# Mutating a nanobody against a CsbD-like protein

The target is a CsbD-like domain-containing protein from Pseudomonadota, and the sequence used here may be just one domain of it.

Target sequence: MNWNQIEGNWKKFTGKVREKWGDITDDDLDRIAGKRDMLVGHIQEKYGIAQEEAENQVKDWEKSSKIEDWMKSNP

The binder is a nanobody (VHH) of 124 residues.

Starting sequence: QVQLQESGGGLVQTGGSLRLSCKASGRTSSIYVTAWSRQAPGKQREFVASIILRYGSTYYSGSVKGRFTVSRDNAKETVYLQMNDLKPEDSAVYYCAAADRPVNVRKLDKYKYWGRGTQVTVSS

Here is the predicted structure of the unmutated complex.
Amino acid sequence: MNWNQIEGNWKKFTGKVREKWGDITDDDLDRIAGKRDMLVGHIQEKYGIAQEEAENQVKDWEKSSKIEDWMKSNP
Amino acid sequence: QVQLQESGGGLVQTGGSLRLSCKASGRTSSIYVTAWSRQAPGKQREFVASIILRYGSTYYSGSVKGRFTVSRDNAKETVYLQMNDLKPEDSAVYYCAAADRPVNVRKLDKYKYWGRGTQVTVSS
């Protein structure tokens, strides 16, 4: 999966991000602006976890059926 | 719903070791993170250690890092706290706690489910 698809459609994904990581604010989502490394960094900060853990969570999230189905519906 | 039960507390001499267990029951597949906390008389409850169950990543307070190890046994639905080189200041009631969604793993007010606690007393 190419993260560029998520970045290019970021506004369509912010609701799903907040569903998974409820402590990420709308202001955070604006700063993230679809950049994967920025999302990882905000998760690390908000959830008090190491980068590897945040990376694993983002990896699992981007491969979840919810995200895959959403991508098919919004090419 | 999740139920948590601690065991393994007791009296131990300074420099000694104890292993606490936190047995989970109910909807245990929903648990994201399990933490250990402790509270001594007259003190606020403090974070000790946590483990994110999916990946096994662990986090420790500075006061216990290097002496305590948190671990899990998935088959037994149990999280352990191995406490080594115990000191009198480690004396407290130890509680396990769990959250069923991603939360800041060090912030105890984010944990939804709590055990009833087990007493650890470290004598001089």

Residues are numbered sequentially along each chain, with no antibody numbering scheme. The site on the target includes the helical residues Lys20, Lys46, Tyr47, Glu53, Asn56, Gln57 and Asp60, and the loop residues Trp21, Gly48, Ile49 and Ala50.

The starting nanobody uses all three binding loops. CDR1 reaches target Gln57, CDR2 lies along the target from Ile49 to Asp60, and CDR3 meets target Lys46, Tyr47 and Ile49.

Every structure and binding outcome here comes from computation rather than experiment. Each step mutates the running best nanobody and is compared with it.

## Step 1: Tyr59→Glu

Q: Is Tyr59→Glu predicted to be favourable or unfavourable for binding?

A: Favourable. In CDR2, glutamate keeps tyrosine's hydrogen bond to the backbone of target Ala50 but gives up its packing against target Ile49. Nearby, binder Tyr55 settles against target Asp60, and binder Ser57 trades its hydrogen bond to target Glu53 for packing. These mixed shifts do not clearly explain the gain. Glu59 is carried forward.

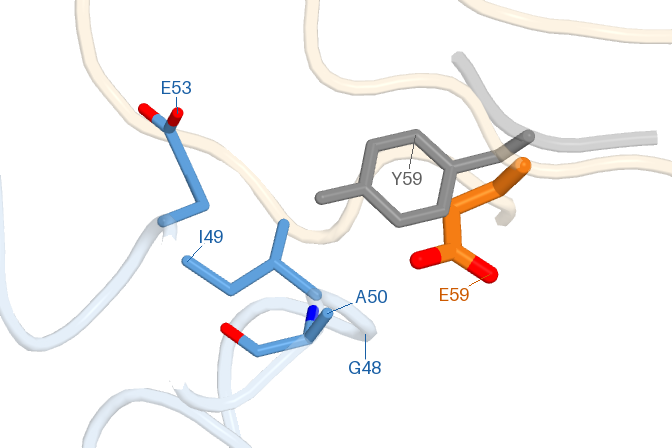
Tyr59→Glu near target Ile49, Ala50 and Glu53, with the old side chain gray, the new one orange and target residues blue. The close-ups each come from a single predicted structure, whose polar contacts are dashed; some don't hold up in repeat predictions, and the text doesn't count them.

## Step 2: Val103→Gly

Q: Is predicted binding gained or reduced with Val103→Gly?

A: Reduced, sharply, and the complex cannot be modelled reliably. Val103 in CDR3 only grazes target Tyr47, so lost contact explains little. Glycine may instead loosen the loop that positions its neighbours. Valine stays.

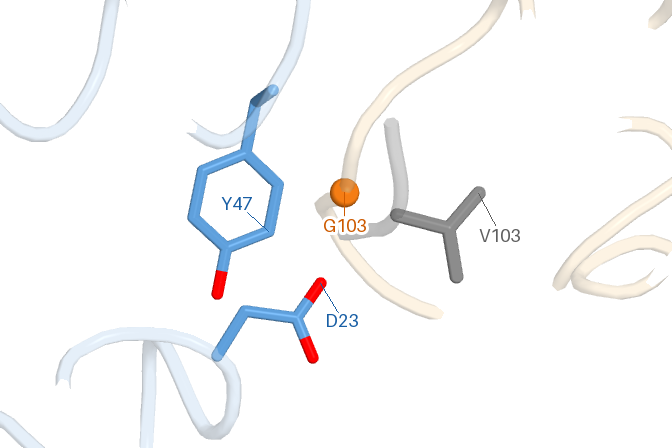
Val103→Gly, overlaid on the earlier design's pose, with target Asp23 and Tyr47.

## Step 3: Tyr55→Leu

Q: Up, down or flat: where does modelled binding go after Tyr55→Leu?

A: Down, a long way. Tyr55 in CDR2 rests against target Asn56 and Asp60 and hydrogen-bonds to the latter. With leucine, no dependable binding arrangement emerges. Leucine lacks both the flat ring and the hydroxyl, and this step cannot say which matters. The mutation is dropped.

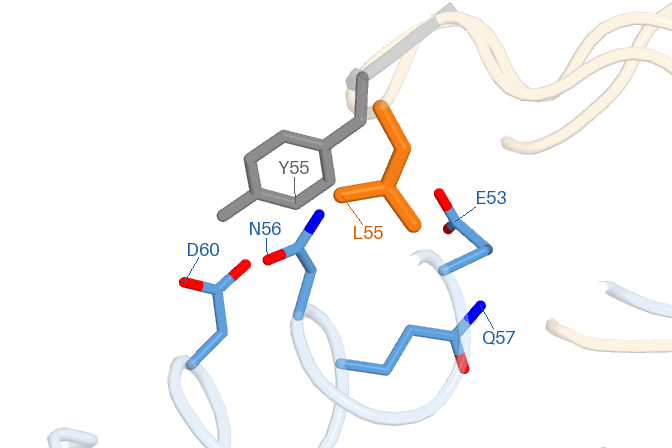
Tyr55→Leu, overlaid on the earlier design's pose, with target Glu53, Asn56, Gln57 and Asp60.

## Step 4: Tyr55→Phe

Q: Relative to the running best, would Tyr55→Phe be expected to raise or lower binding?

A: Neither; it would likely leave binding about unchanged. Phenylalanine loses the hydrogen bond to target Asp60 but lies against target Glu53, Asn56 and Asp60. This suggests that the ring matters more than the hydroxyl. The running best keeps tyrosine.

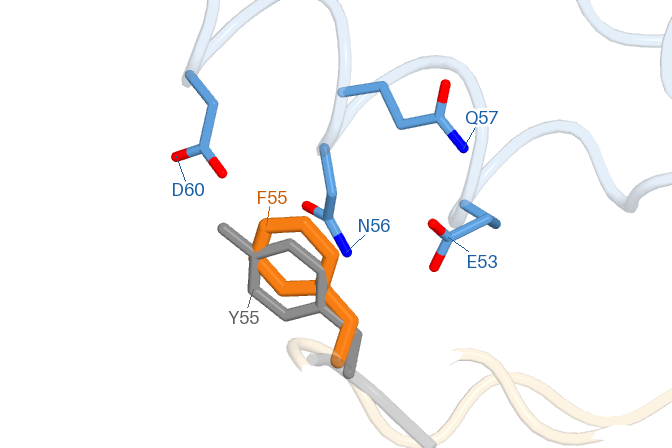
Tyr55→Phe beside target Glu53, Asn56, Gln57 and Asp60.

## Step 5: Tyr55→Lys

Q: Is the nanobody predicted to bind better with Tyr55→Lys?

A: No, far worse, and its placement becomes uncertain. Lysine might seem suited to the acidic target Glu53 and Asp60, but a charge on a thin, flexible chain apparently cannot replace the ring's packing against target Asn56 and Asp60. Tyrosine stays.

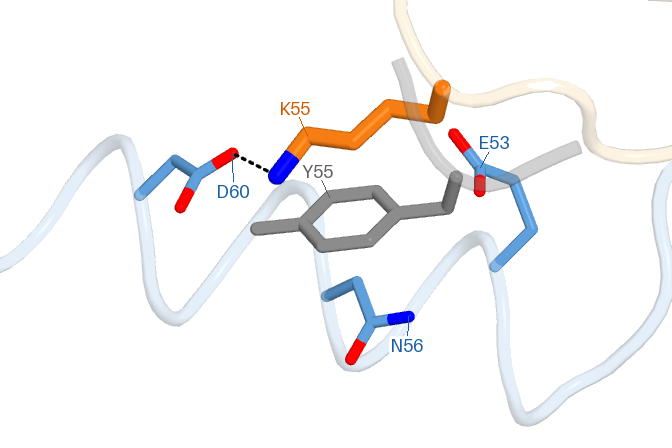
Tyr55→Lys with target Glu53, Asn56 and Asp60.

## Step 6: Tyr32→Phe

Q: Does Tyr32→Phe look favourable or unfavourable for computed binding?

A: Favourable. Tyr32 in CDR1 hydrogen-bonds to target Gln57, whereas phenylalanine packs against that residue. A hydroxyl must shed water to enter an interface, and its bond here may not repay that cost. Phe32 joins Glu59 in the running best.

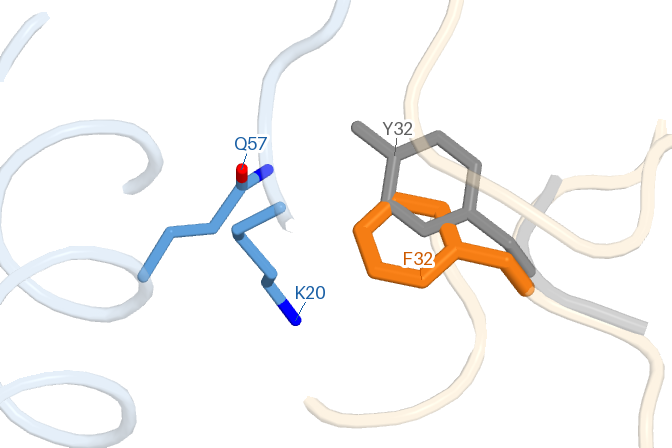
Tyr32→Phe near target Lys20 and Gln57.

## Step 7: Pro102→Trp

Q: With Pro102→Trp, is modelled binding gained or reduced?

A: Greatly reduced. Pro102 in CDR3 nestles against target Trp21 and Tyr47. Tryptophan keeps the Tyr47 contact but leaves Trp21 for target Lys20 and Gln57. Binder Phe32 loses its contact with that glutamine, although binder Ser57 regains its hydrogen bond to target Glu53. The bulky ring may be crowding Phe32 out. Proline is retained.

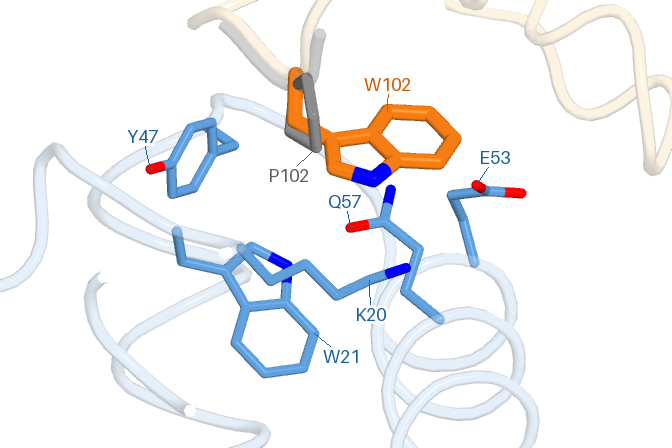
Pro102→Trp among target Lys20, Trp21, Tyr47 and Gln57.

## Step 8: Ile52→Leu and Ser57→Thr

Q: Is predicted binding up, down or flat after Ile52→Leu and Ser57→Thr?

A: Steeply down, with no trustworthy model of the complex. Both original CDR2 residues press against target Glu53. Moving a branch and adding a methyl group are small changes, so the fit there may be tight, but neither mutation can be blamed alone. Both are discarded.

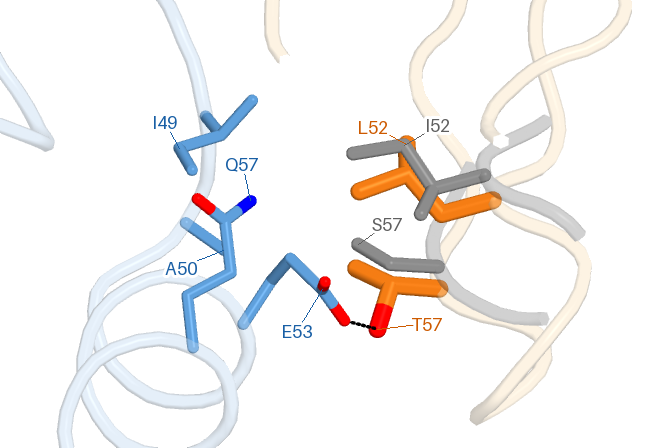
Ile52→Leu and Ser57→Thr with target Ile49, Ala50, Glu53 and Gln57.

## Step 9: Pro102→Gly and Val105→Ile

Q: Would Pro102→Gly with Val105→Ile be expected to raise or lower binding?

A: Lower it, most likely by a lot. In the running best, Pro102 meets target Trp21 and Tyr47, while Val105 touches target Ile49 and makes a backbone-to-backbone hydrogen bond with Tyr47. The variant cannot be placed with confidence. Lost rigidity, added bulk or both could unsettle CDR3. Neither mutation is kept.

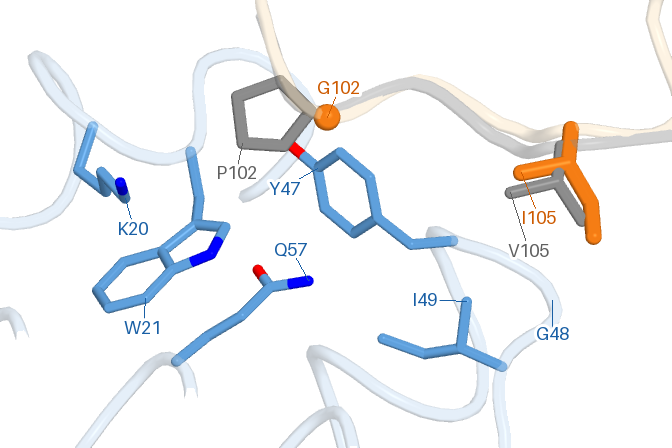
Pro102→Gly and Val105→Ile, overlaid on the earlier design's pose, with target Trp21, Tyr47 and Ile49.

## Step 10: Ser57→Lys

Q: Does the modelled nanobody bind better with Ser57→Lys?

A: No, much worse. Serine sits against target Glu53, and although lysine could in principle pair with that acid, no convincing complex results. The position may lack room for a long side chain. Serine stays.

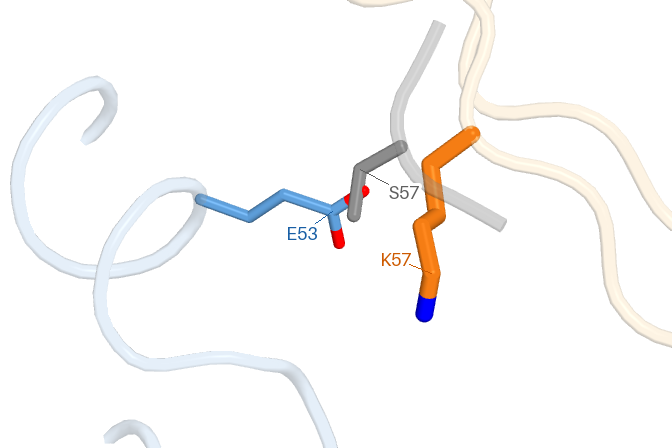
Ser57→Lys beside target Glu53.

## Step 11: Arg54→Lys

Q: Is Arg54→Lys favourable or unfavourable for predicted binding?

A: Neither; it looks neutral. In CDR2, lysine keeps the salt bridge to target Asp60 but loses arginine's packing there, while binder Glu59 picks up contact with target Ile49. The positive charge seems to be the main requirement. Arg54 remains in the running best.

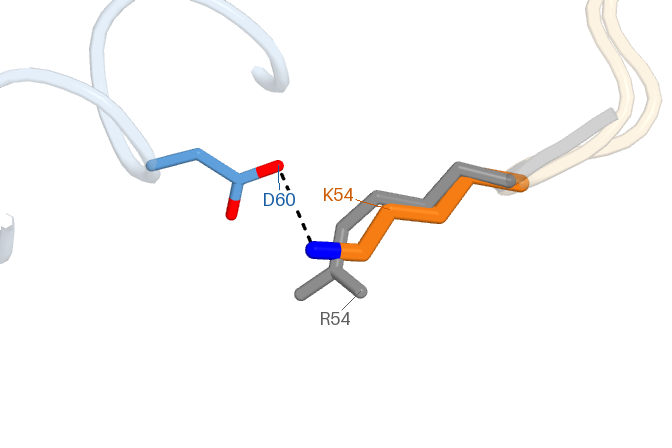
Arg54→Lys beside target Asp60.

## Step 12: Tyr55→Arg

Q: Is computed binding gained or reduced with Tyr55→Arg?

A: Neither; it is essentially unchanged. Arginine still lies against target Asn56 and replaces the hydrogen bond to target Asp60 with a salt bridge. Its flat guanidinium group may stand in for a ring, which would explain why arginine and phenylalanine are tolerated while lysine and leucine are not. The mutation is not adopted.

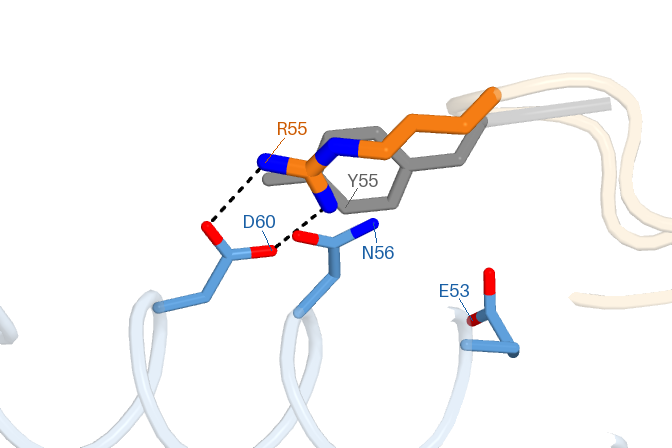
Tyr55→Arg with target Glu53, Asn56 and Asp60.

## Step 13: Glu59→Val

Q: Up, down or flat: what is predicted for binding after Glu59→Val?

A: Flat. Valine loses the hydrogen bond to the backbone of target Ala50 and only brushes target Gly48 and Ile49. In this design, neither that bond nor the negative charge appears essential. The running best keeps glutamate.

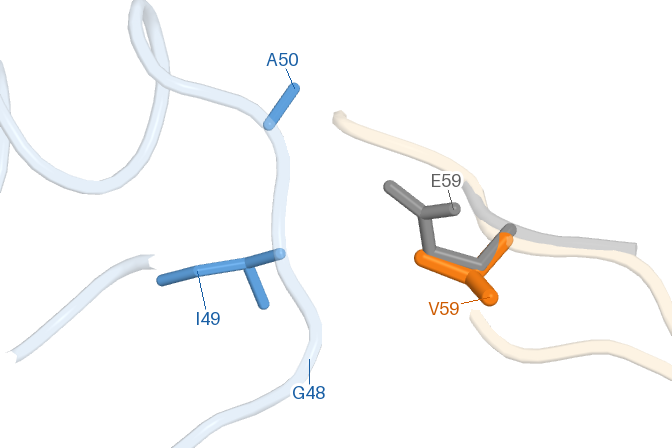
Glu59→Val near target Gly48, Ile49 and Ala50.

## Step 14: Asn104→Asp

Q: Should Asn104→Asp be expected to raise or lower binding?

A: Lower it, most likely severely, and no reliable bound position is found. Asn104 in CDR3 packs against target Lys46 and Tyr47 and hydrogen-bonds to the Lys46 backbone. Aspartate has a similar shape but is charged and cannot donate a hydrogen bond, so it would probably suit a backbone carbonyl poorly. Asparagine stays.

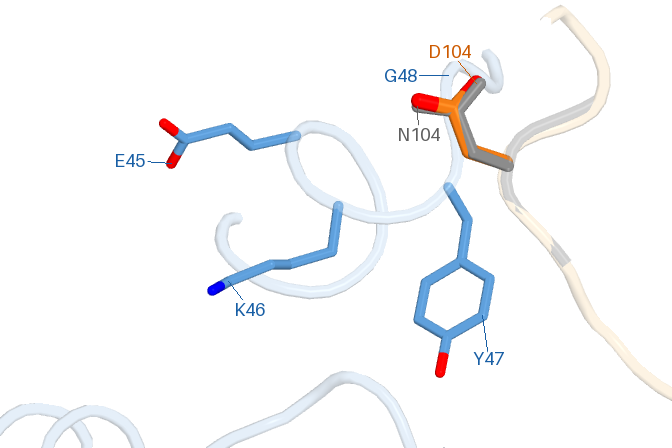
Asn104→Asp, overlaid on the earlier design's pose, with target Glu45, Lys46, Tyr47 and Gly48.

## Step 15: Phe32→Tyr and Thr34→Val

Q: Is the nanobody expected to bind better with Phe32→Tyr and Thr34→Val?

A: No, far worse. Tyr32 again hydrogen-bonds to target Gln57, and position 34, also in CDR1, makes no consistent target contact with either side chain. Packing is lost between binder Arg54 and target Asp60, and between binder Pro102 and target Trp21. Undoing step 6 probably contributes, and valine may shift the loops indirectly. Both mutations are dropped.

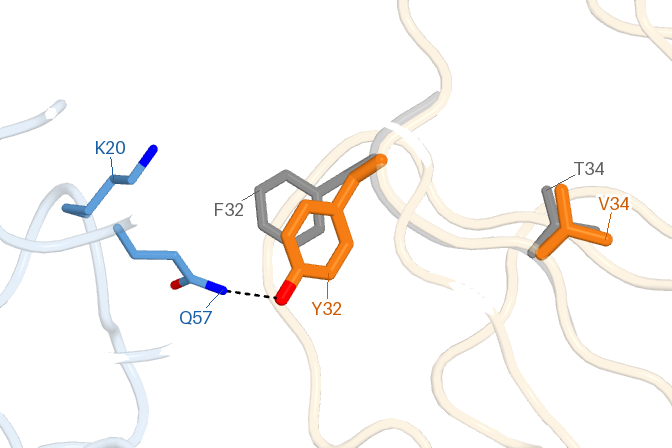
Phe32→Tyr and Thr34→Val with target Lys20 and Gln57.

## Step 16: Tyr55→His and Glu59→Tyr

Q: Are Tyr55→His and Glu59→Tyr together predicted to be favourable or unfavourable for binding?

A: Favourable. His55 hydrogen-bonds to target Glu53 as well as Asp60, and packs against target Glu53, Asn56 and Gln57. Tyr59 keeps the bond to the backbone of target Ala50 and restores packing against target Ile49. Binder Ser57 also regains its hydrogen bond to Glu53.

A compact, flat, polar ring plausibly suits the space between the two acids. Step 1 preferred glutamate at position 59, which hints that histidine drives the gain, but histidine is not tested alone. Both mutations are carried forward.

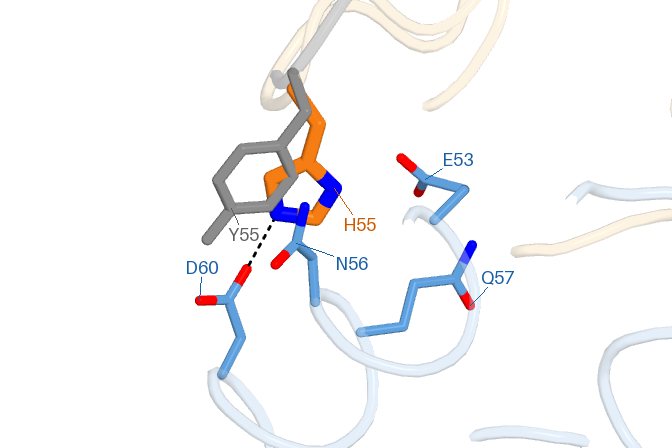
Tyr55→His among target Glu53, Asn56, Gln57 and Asp60.

## Step 17: Val103→Leu and Asn104→Asp

Q: Is predicted binding gained or reduced with Val103→Leu and Asn104→Asp?

A: Reduced heavily, leaving the binding geometry unresolved. Val103 lightly touches target Tyr47, while Asn104 packs against it and bonds to the backbone of target Lys46. Aspartate alone is damaging in step 14 and could account for this result, so little is learned about leucine. Neither is kept.

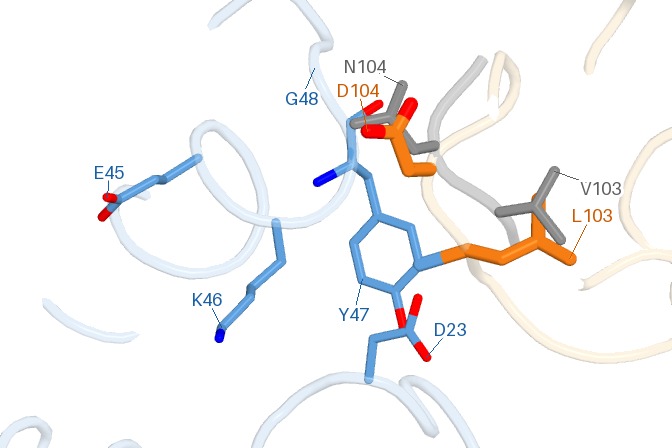
Val103→Leu and Asn104→Asp with target Asp23, Lys46 and Tyr47.

## Step 18: Pro102→Glu and Val103→Ile

Q: Does computed binding go up, go down or stay flat after Pro102→Glu and Val103→Ile?

A: Down, by a wide margin. Glu102 keeps proline's contacts with target Lys20, Trp21 and Tyr47 and adds a salt bridge to Lys20. Ile103, like valine, only skims Tyr47. The contacts do not explain the loss, though a looser loop or a partly buried charge might. The running best is unchanged.

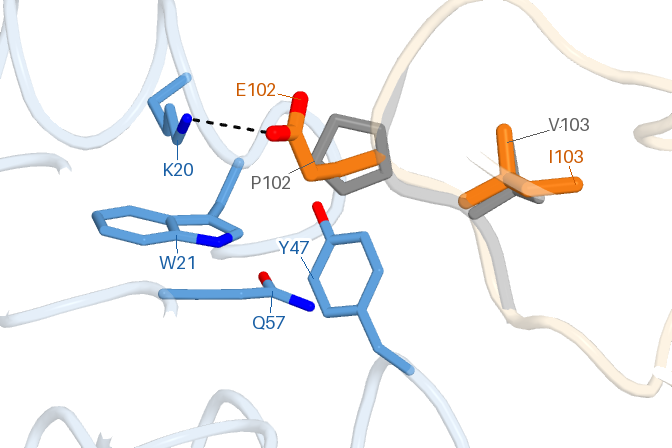
Pro102→Glu and Val103→Ile with target Lys20, Trp21 and Tyr47.

## Step 19: Tyr59→Phe

Q: Relative to the running best, would Tyr59→Phe be expected to raise or lower binding?

A: Lower it, most likely. Phenylalanine contacts target Ile49 and Glu53 but cannot hydrogen-bond to the backbone of target Ala50. Valine does without that bond in step 13, so it may matter only with a large ring here, or alongside binder His55. Tyrosine stays.

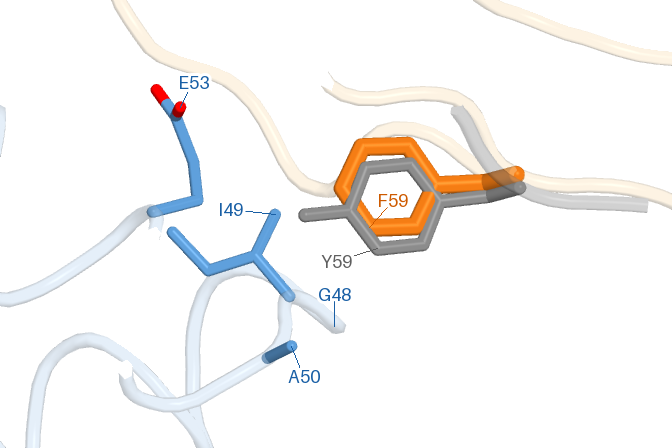
Tyr59→Phe near target Ile49, Ala50 and Glu53.

## The resulting design

The best design overall comes from step 16.

Final sequence: QVQLQESGGGLVQTGGSLRLSCKASGRTSSIFVTAWSRQAPGKQREFVASIILRHGSTYYSGSVKGRFTVSRDNAKETVYLQMNDLKPEDSAVYYCAAADRPVNVRKLDKYKYWGRGTQVTVSS

It differs from the start by Tyr32→Phe and Tyr55→His, since position 59 has returned to tyrosine. Its predicted binding is far better than that of the starting design, and its interface is modelled with confidence.

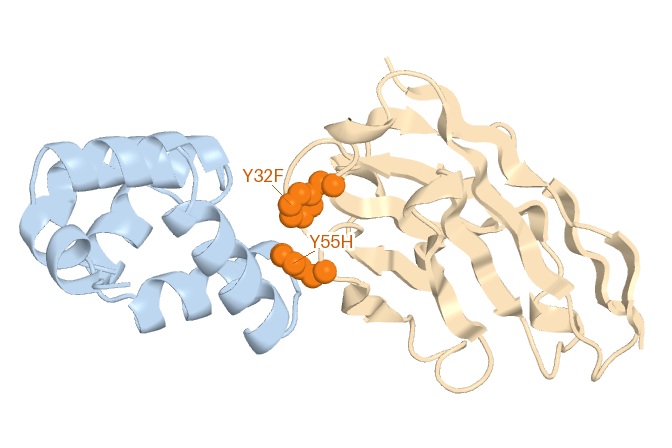
The whole final complex, with the target pale blue, the binder pale orange and the side chains that differ from the start as orange spheres.

## What this target wants from a binder

Along the target helix bearing Glu53, Asn56, Gln57 and Asp60, the predictions favour a flat side chain at binder position 55. Histidine, tested together with Tyr59, does best, while tyrosine, phenylalanine and arginine are roughly equivalent. Binder position 54 takes either arginine or lysine to pair with target Asp60, and position 32 prefers phenylalanine to tyrosine against target Gln57. Binder Ile52 and the small Ser57 are best kept beside target Glu53. Binder position 59 is more tolerant, though in the final design tyrosine is favoured over phenylalanine.

Around target Trp21, Lys46, Tyr47 and Ile49, the predictions favour the original CDR3: rigid Pro102, Val103, a neutral amide at Asn104, and Val105 with its backbone hydrogen bond. Every variant tried in this stretch fares much worse, although Val105 is never changed alone.

The changes to avoid in the binder are leucine or lysine at 55, lysine at 57, and glycine, great bulk or negative charge in that CDR3 stretch. An opposite charge nearby is not enough to justify a mutation, as predicted binding here seems to depend more on side-chain shape and loop geometry.